# Fitting a helical minibinder to an ester cyclase

The site on this ester cyclase, from a SAR324 cluster bacterium, posed a problem of mixed chemistry. Aromatic, aliphatic and methionine side chains lay beside acidic groups and a glycine-rich helix with exposed backbone. A binder had to cover the greasy surface without stranding polar groups or crowding its partner.

Target sequence: MTNSELTEKTLSLFNQANWDEWRKYVTNDATMEDMAAGIKAVGVDEVVGYVQGWKTGFPDMEGTCVNRIDAGDTLVEECTWTGTHTGNIMTPDGGTIPPTGKSVNLKNVLIYEFEGERIKSMKNYLDMMTMMSQLGLAG

Starting binder, 82 residues: MKEQIKKLIEEVADKLAKLADSGNSSPTLIALMFAFQAVKSMAEAVLKRDDPSEESLRRMARYLRKLLRAADRLLREARERQ

Structure prediction before any mutation:
Amino acid sequence: MTNSELTEKTLSLFNQANWDEWRKYVTNDATMEDMAAGIKAVGVDEVVGYVQGWKTGFPDMEGTCVNRIDAGDTLVEECTWTGTHTGNIMTPDGGTIPPTGKSVNLKNVLIYEFEGERIKSMKNYLDMMTMMSQLGLAG
Amino acid sequence: MKEQIKKLIEEVADKLAKLADSGNSSPTLIALMFAFQAVKSMAEAVLKRDDPSEESLRRMARYLRKLLRAADRLLREARERQ
Repeated sequence: MTNSELTEKTLSLFNQANWDEWRKYVTNDATMEDMAAGIKAVGVDEVVGYVQGWKTGFPDMEGTCVNRIDAGDTLVEECTWTGTHTGNIMTPDGGTIPPTGKSVNLKNVLIYEFEGERIKSMKNYLDMMTMMSQLGLAG
Repeated sequence: MKEQIKKLIEEVADKLAKLADSGNSSPTLIALMFAFQAVKSMAEAVLKRDDPSEESLRRMARYLRKLLRAADRLLREARERQ
């Protein structure tokens, strides 16, 4: 399985919310950095938790790769993402932080590094300004 | 350490809910809500393990405390404007 086939497979599995299969394509010590939020997930459990969180907020979120640059040990992937912010952030006492109800059409860049036929690290560069505009401010 | 993380999740969630209930829709609050969603989801994945690593538990607590401080700052600023 080539690196491009790997990242296409994990994108497809994300779109299906198939986390049991998704986790098989990353190393046990994989990392994921959210460059906008300044968060780094370390290890497969934290990484799966990070990607699941996007589906919690946007249960219908789907990504499509629009450009892939394979540089050997490193791969750069440009994707578009659509979804509707219908998920709640639940409090332990039964309250919620309500969803906006708004739809998004976003772009990001993912930078991957590999170990064998598995993903070793991911860096997510999301256009956070565009997302916040689409969700909270009409312009 | 598990109980500490659960408590921190509750505290952050409560403060963000108070800000949202006050009609706050600032970009800063929205960014904190999404950061909290990510950290909460990561922490829950770690807490599901029978024997989660001490390093992971410390990392989740560190992120939750950062979010708590940011939420407290927004609450203080809101009160000062009144």

Nothing was tested at the bench: the structures and all changes in binding were computed.

The binder had three helices. Its second ran across the site, from target M132 past F58 and Y50 to I39. The first lay by the target's T91 and I97, while the third met target K40 and E46. Each mutant was built from the best design so far, the incumbent, and compared with it. Swaps always refer to binder residues.

## 1. A35S + F36L + M42F

This mutant was predicted to diminish binding sharply, and the starting design stayed. All three swaps were in helix 2, where A35 had grazed target I39, F36 had rested on target I89, and M42 had fitted among target I39, A41, E46 and Y50. The mutant could not be placed with confidence. A rigid ring may have been a poor substitute for flexible methionine, but the other swaps could also have contributed.

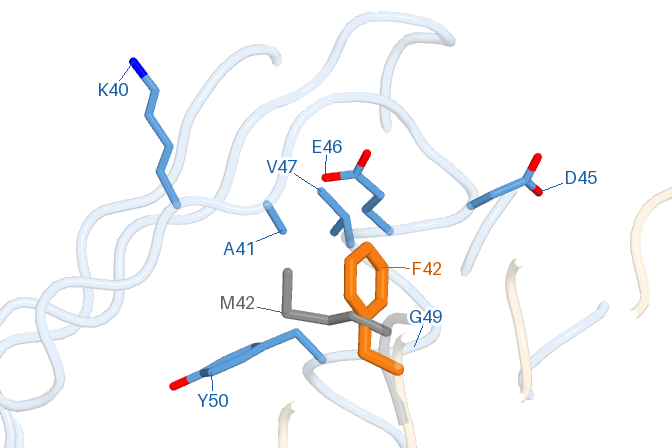
M42F, laid onto the earlier design's pose, near target A41, E46 and Y50, with the old side chain gray, the new one orange and target residues blue. These views use one predicted model apiece and draw its polar contacts as dashes; the description keeps to bonds found in a majority of the models.

## 2. A38L

A38L was predicted to boost binding and became the incumbent. Alanine, midway along helix 2, had reached only Y50 on the target. Leucine kept that contact and extended to I39, G53 and W54, while binder M42 picked up target G49. The likely explanation was that a methyl group had left a hydrophobic hollow underfilled, and the larger side chain buried more of its aromatic lining.

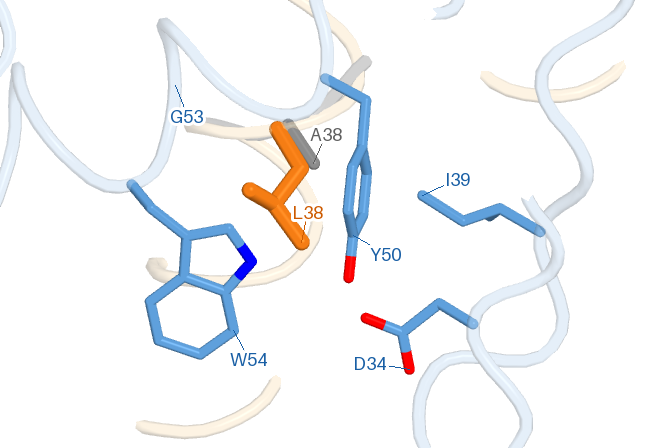
A38L with target I39, Y50, G53 and W54.

## 3. P27Y + M33Y + Q37M

Together these helix 2 swaps were predicted to boost binding, and all were carried forward. P27 had touched target L137, whereas tyrosine also covered M129 and M132. Position 37 kept target I89 and added G53 and W54, a nonpolar setting that plausibly suited methionine better than an amide. There were losses too: Y33 gave up methionine's contact with target I97 and only skimmed I89 and M90, and binder I30 left target L135. The gain could not be assigned to any one swap.

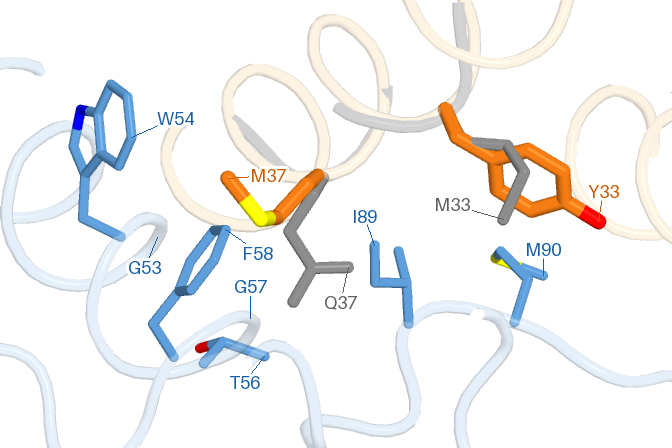
Q37M and M33Y with target G53, W54, I89 and M90.

## 4. A13G + Y33H + Y63F

The three swaps were predicted to diminish binding and were dropped. In helix 1, glycine lost A13's faint touch on target M90. H33 settled against target I97, in place of tyrosine's light contact with I89 and M90. In helix 3, F63 still lay on target I39 and now packed against K40, but without a hydroxyl it lost Y63's hydrogen bond to the K40 backbone. That bond was a plausible cost, though it was not tested separately.

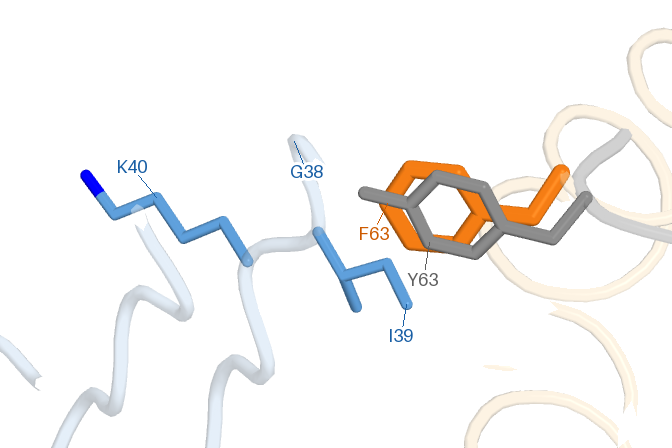
Y63F beside target G38, I39 and K40.

## 5. S25T + V39F

A large drop in binding was predicted for this pair, so the incumbent stood. Threonine, in the loop before helix 2, lost serine's marginal contact with target L137. F39 touched target I39 just as valine had, finding no new partner for its extra bulk. Meanwhile binder M42 lost target E46, and binder Y63 came off target I39. The ring may have pushed its neighbours away from the surface.

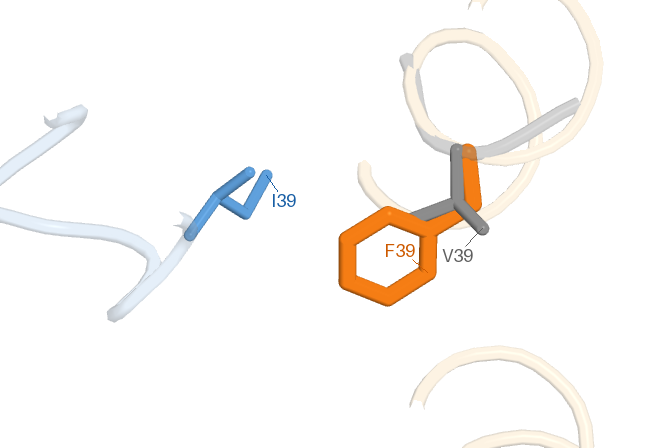
V39F against target I39.

## 6. A45F

On its own, A45F was predicted to diminish binding, and it was not kept. Alanine, late in helix 2, had sat lightly over target D45, G49 and Q52. Phenylalanine packed against V48, G49 and Q52, so closer contact did not make a better design. The contacts did not explain the loss, although this partly polar edge may have been a poor home for a large nonpolar ring.

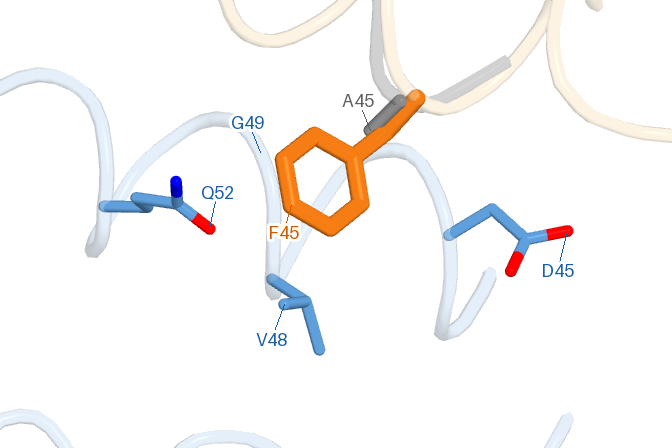
A45F near target D45, V48, G49 and Q52.

## 7. I5V + A13G + S41G

Predicted binding was essentially unchanged, and the incumbent remained. Position 5 in helix 1 stayed clear of the target, and position 13 brushed target M90 with or without its methyl group. In helix 2, G41 gave up serine's hydrogen bonds to the backbone of target G49 and G53. Binder L38 also lost target G53, and M42 lost E46 and G49. Why this cost so little was unclear. The tolerance of A13G here pointed toward the other swaps as the trouble in mutant 4.

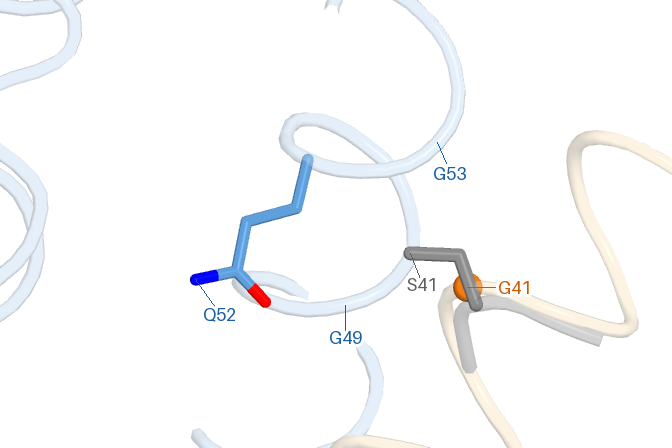
S41G opposite target G49, Q52 and G53.

## 8. F34Y + A35G + M42H

This combination was predicted to diminish binding severely and was discarded. In the incumbent, F34 had lain against target M131, A35 had been close to target I39, and M42 had spanned target I39, A41, E46, G49 and Y50. No reliable complex emerged for the mutant. Each swap carried a risk: a hydroxyl in greasy surroundings, a glycine that could loosen helix 2, and a polar ring replacing methionine. Their effects could not be separated.

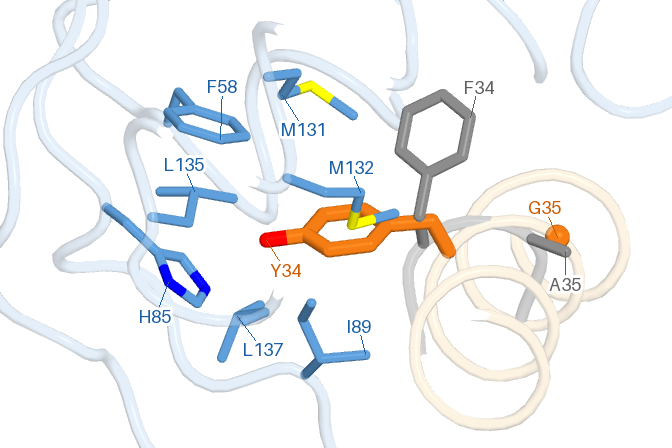
F34Y and A35G with target F58, H85, M131 and L135.

## 9. S25L + I30V + K40I

These swaps were predicted to diminish binding, and none was retained. L25 pressed on target L137, which serine had only approached, and V30 kept isoleucine's contacts with target M132 and L137. Binder position 40, previously out of steady contact, now grazed target I89 and M90. In helix 1, I9 reached target P92, and E10 came against the similarly charged target D93. Repulsion between those acids may have offset the added packing.

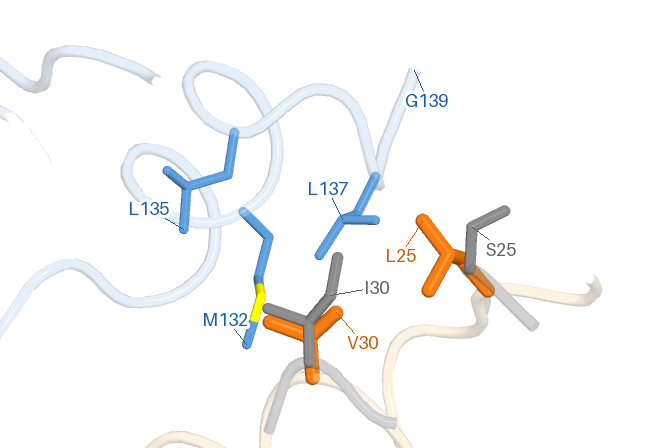
I30V and S25L near target M132, L135 and L137.

## 10. M42Y + Y63Q

The pair was predicted to diminish binding greatly, leaving the incumbent in place. M42 and Y63 had both packed on target I39, with Y63 also bonding to the target K40 backbone. After the swaps, the binder's position was too uncertain to assign contacts. Phenylalanine, histidine and tyrosine at 42 had now each accompanied a steep decline. This suggested that the spot could not accommodate a ring, though none had been tried alone.

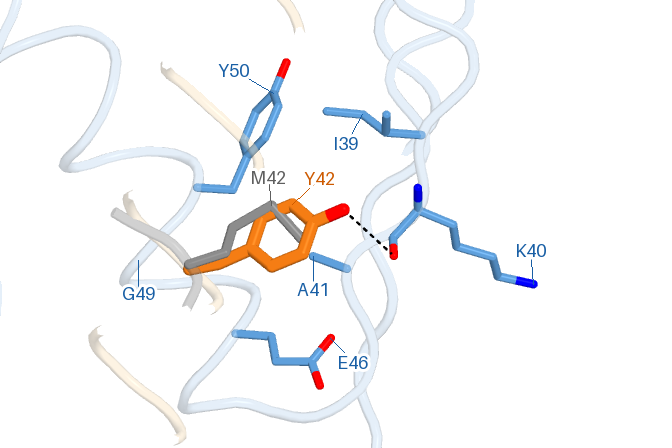
M42Y among target I39, A41, E46, G49 and Y50.

## 11. S41G + A45Q

No appreciable change in binding was predicted, and the swaps were set aside. G41 again lacked serine's hydrogen bonds, and binder L38 and M42 lost target G53 and G49, respectively. Q45 packed on target V48, G49 and Q52, as phenylalanine had, but also hydrogen-bonded to Q52. An amide may have suited this edge better than a ring. Since mutant 7 had tolerated G41 without Q45, the new bond could not be assumed to be compensating.

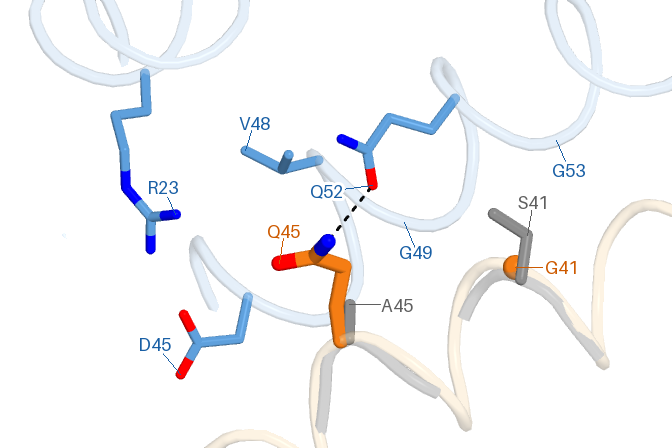
A45Q and S41G with target V48, G49, Q52 and G53.

## 12. L16I + I30L

These two swaps were predicted to boost binding, and the mutant became the incumbent. In helix 1, L16 had made only glancing contact with target M90, whereas isoleucine packed on target I97. In helix 2, L30 held target M132 but let go of L137, and binder K40 gained target I89. Both swaps changed branching without changing size, so a better fit of shapes was the likely cause. Their separate contributions were unknown.

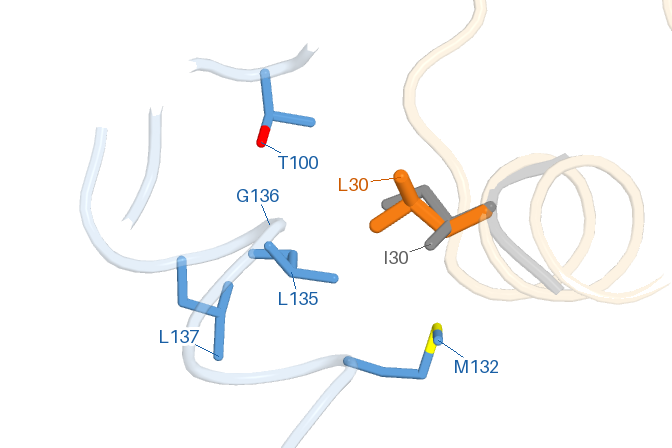
I30L near target M132, L135 and L137.

## 13. D14R + A70E

Binding was predicted to hold level, and neither swap was adopted. D14 in helix 1 had rested on target P92, which arginine only brushed. Position 70 in helix 3 had no lasting contact as either alanine or glutamate. Neither new charge found a partner on the target, which probably explained the indifference.

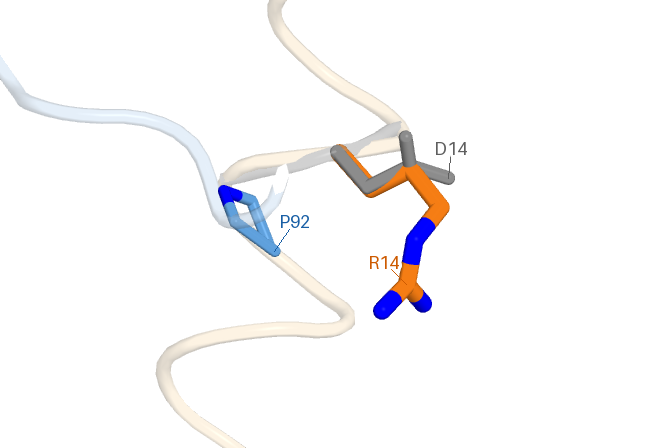
D14R beside target P92.

## 14. S41K

Lysine here was predicted to diminish binding, so serine stayed. K41 lay along target G49, Q52 and G53 and lost the hydrogen bonds to the glycines' backbone. Those bonds were unlikely to be the whole explanation, because both G41 mutants had lacked them at little cost. More probably, a long, charged side chain fitted badly where the two helices came close.

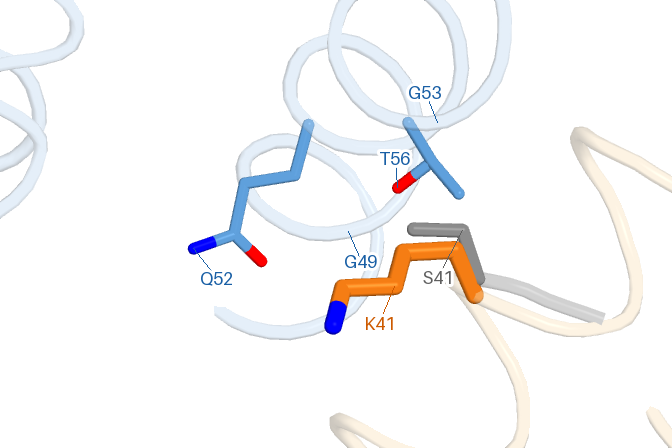
S41K against target G49, Q52 and G53.

## 15. M60A + Y63F

This helix 3 pair was predicted to diminish binding and was not carried forward. Alanine no longer reached target E46, on which M60 had packed, and binder M42 lost E46 as well. F63 touched target I39 and K40 but again lacked the backbone hydrogen bond. Both F63 mutants had fared worse, consistent with a useful hydroxyl, although the lost packing offered another explanation here.

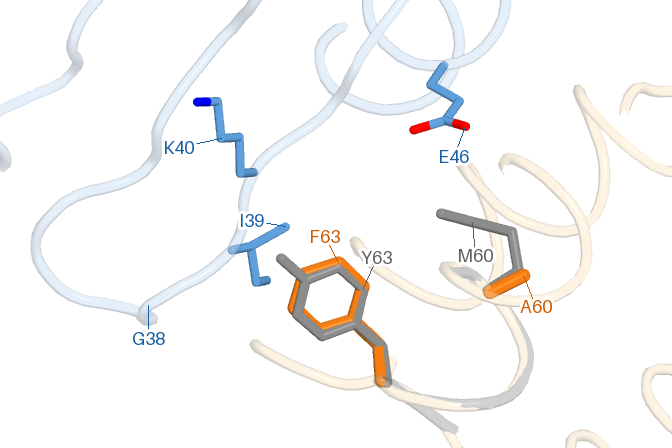
Y63F and M60A with target I39, K40 and E46.

## 16. K6R

K6R left predicted binding about where it was, and the incumbent was kept. Neither side chain at this helix 1 position made steady contact with the target, and the positive charge was preserved. Binder M42 lost its contact with target E46, evidently at little cost.

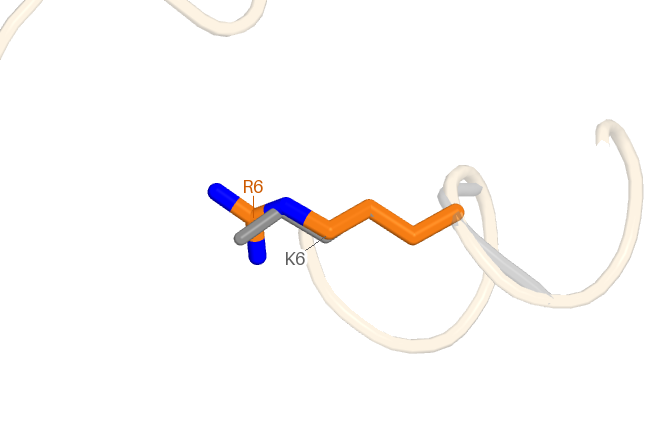
K6R, with no target residue near enough to be drawn.

## 17. E10V

The prediction for E10V was neutral, and the swap was not retained. Valine kept glutamate's contact with target P92 and added D93, and binder K6 and I9 also reached P92. However, binder A17 lost target I97, and binder D14 moved near the acidic target D93. Gains and losses along helix 1 may have cancelled.

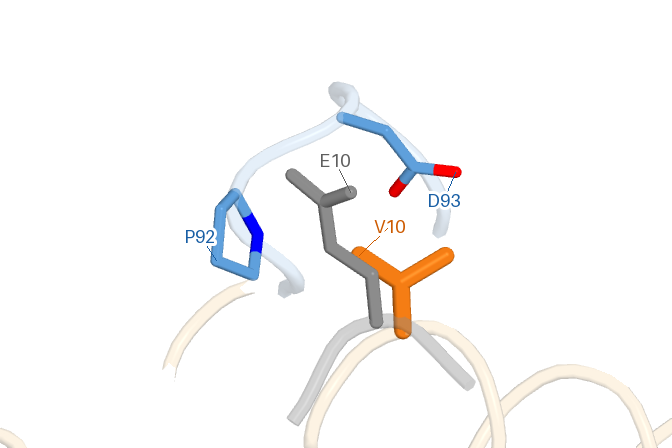
E10V with target P92 and D93.

## 18. Y33M

Restoring methionine was predicted to diminish binding, and tyrosine was kept. Y33 had been a marginal contact when introduced, but in this incumbent it packed on target H85, I89 and I97 and hydrogen-bonded to H85. Methionine retained only I97, and binder K40 lost target I89. This single swap supported a role for tyrosine in the current design, probably through both its ring and its hydroxyl.

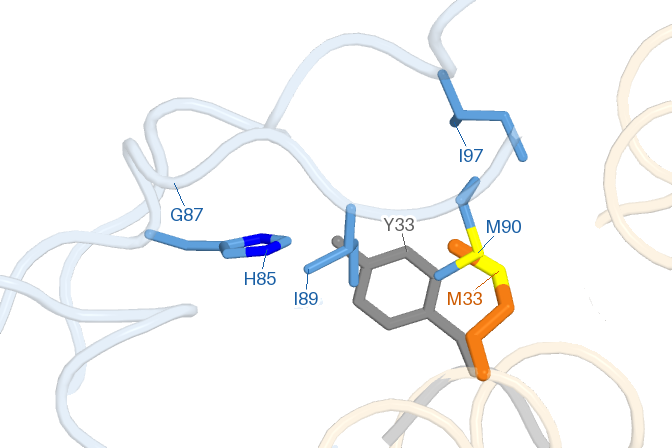
Y33M among target H85, I89, M90 and I97.

## The final design

The best design was mutant 12, carrying L16I + P27Y + I30L + M33Y + Q37M + A38L. It was predicted to bind far better than the starting design, with a confidently modelled interface.

Final sequence: MKEQIKKLIEEVADKIAKLADSGNSSYTLLALYFAFMLVKSMAEAVLKRDDPSEESLRRMARYLRKLLRAADRLLREARERQ

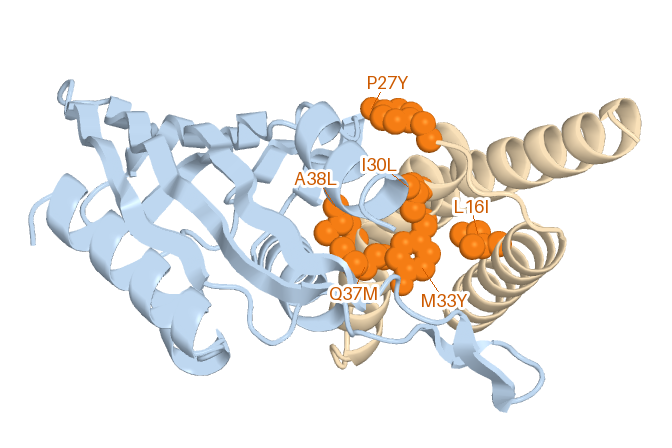
The final complex, with the target pale blue, the binder pale orange and side chains that differ from the start as orange spheres.

## What this target wants

The predictions favored a largely hydrophobic face on helix 2. Single swaps gave the clearest support to leucine at 38, against target Y50 and W54, and to tyrosine at 33, bonding to target H85. Binder F34 lay among target F58, H85, M131 and L135, and flexible M42 sat between target I39 and Y50. Other favored residues arrived in groups: M37 on target W54, Y27 and L30 on target M132, and I16 on target I97.

Polar contacts completed the modelled interface. Binder Y63 bonded to the target K40 backbone, and every mutant lacking that tyrosine fared worse. Binder R49 paired with target D45, while S56 and R59 engaged target E46, though these three were never varied. Position 41 appeared to need a small side chain more than a hydrogen bond, and positions 6, 10, 14 and 70 tolerated the swaps tried.

The predictions argued against lysine at 41 and phenylalanine at 45. With less certainty, because other swaps came along, they also disfavored rings at 39 and 42 and shortening M60. Added bulk was favored where nonpolar space seemed available, as at 38, but extra contact alone did not ensure better predicted binding.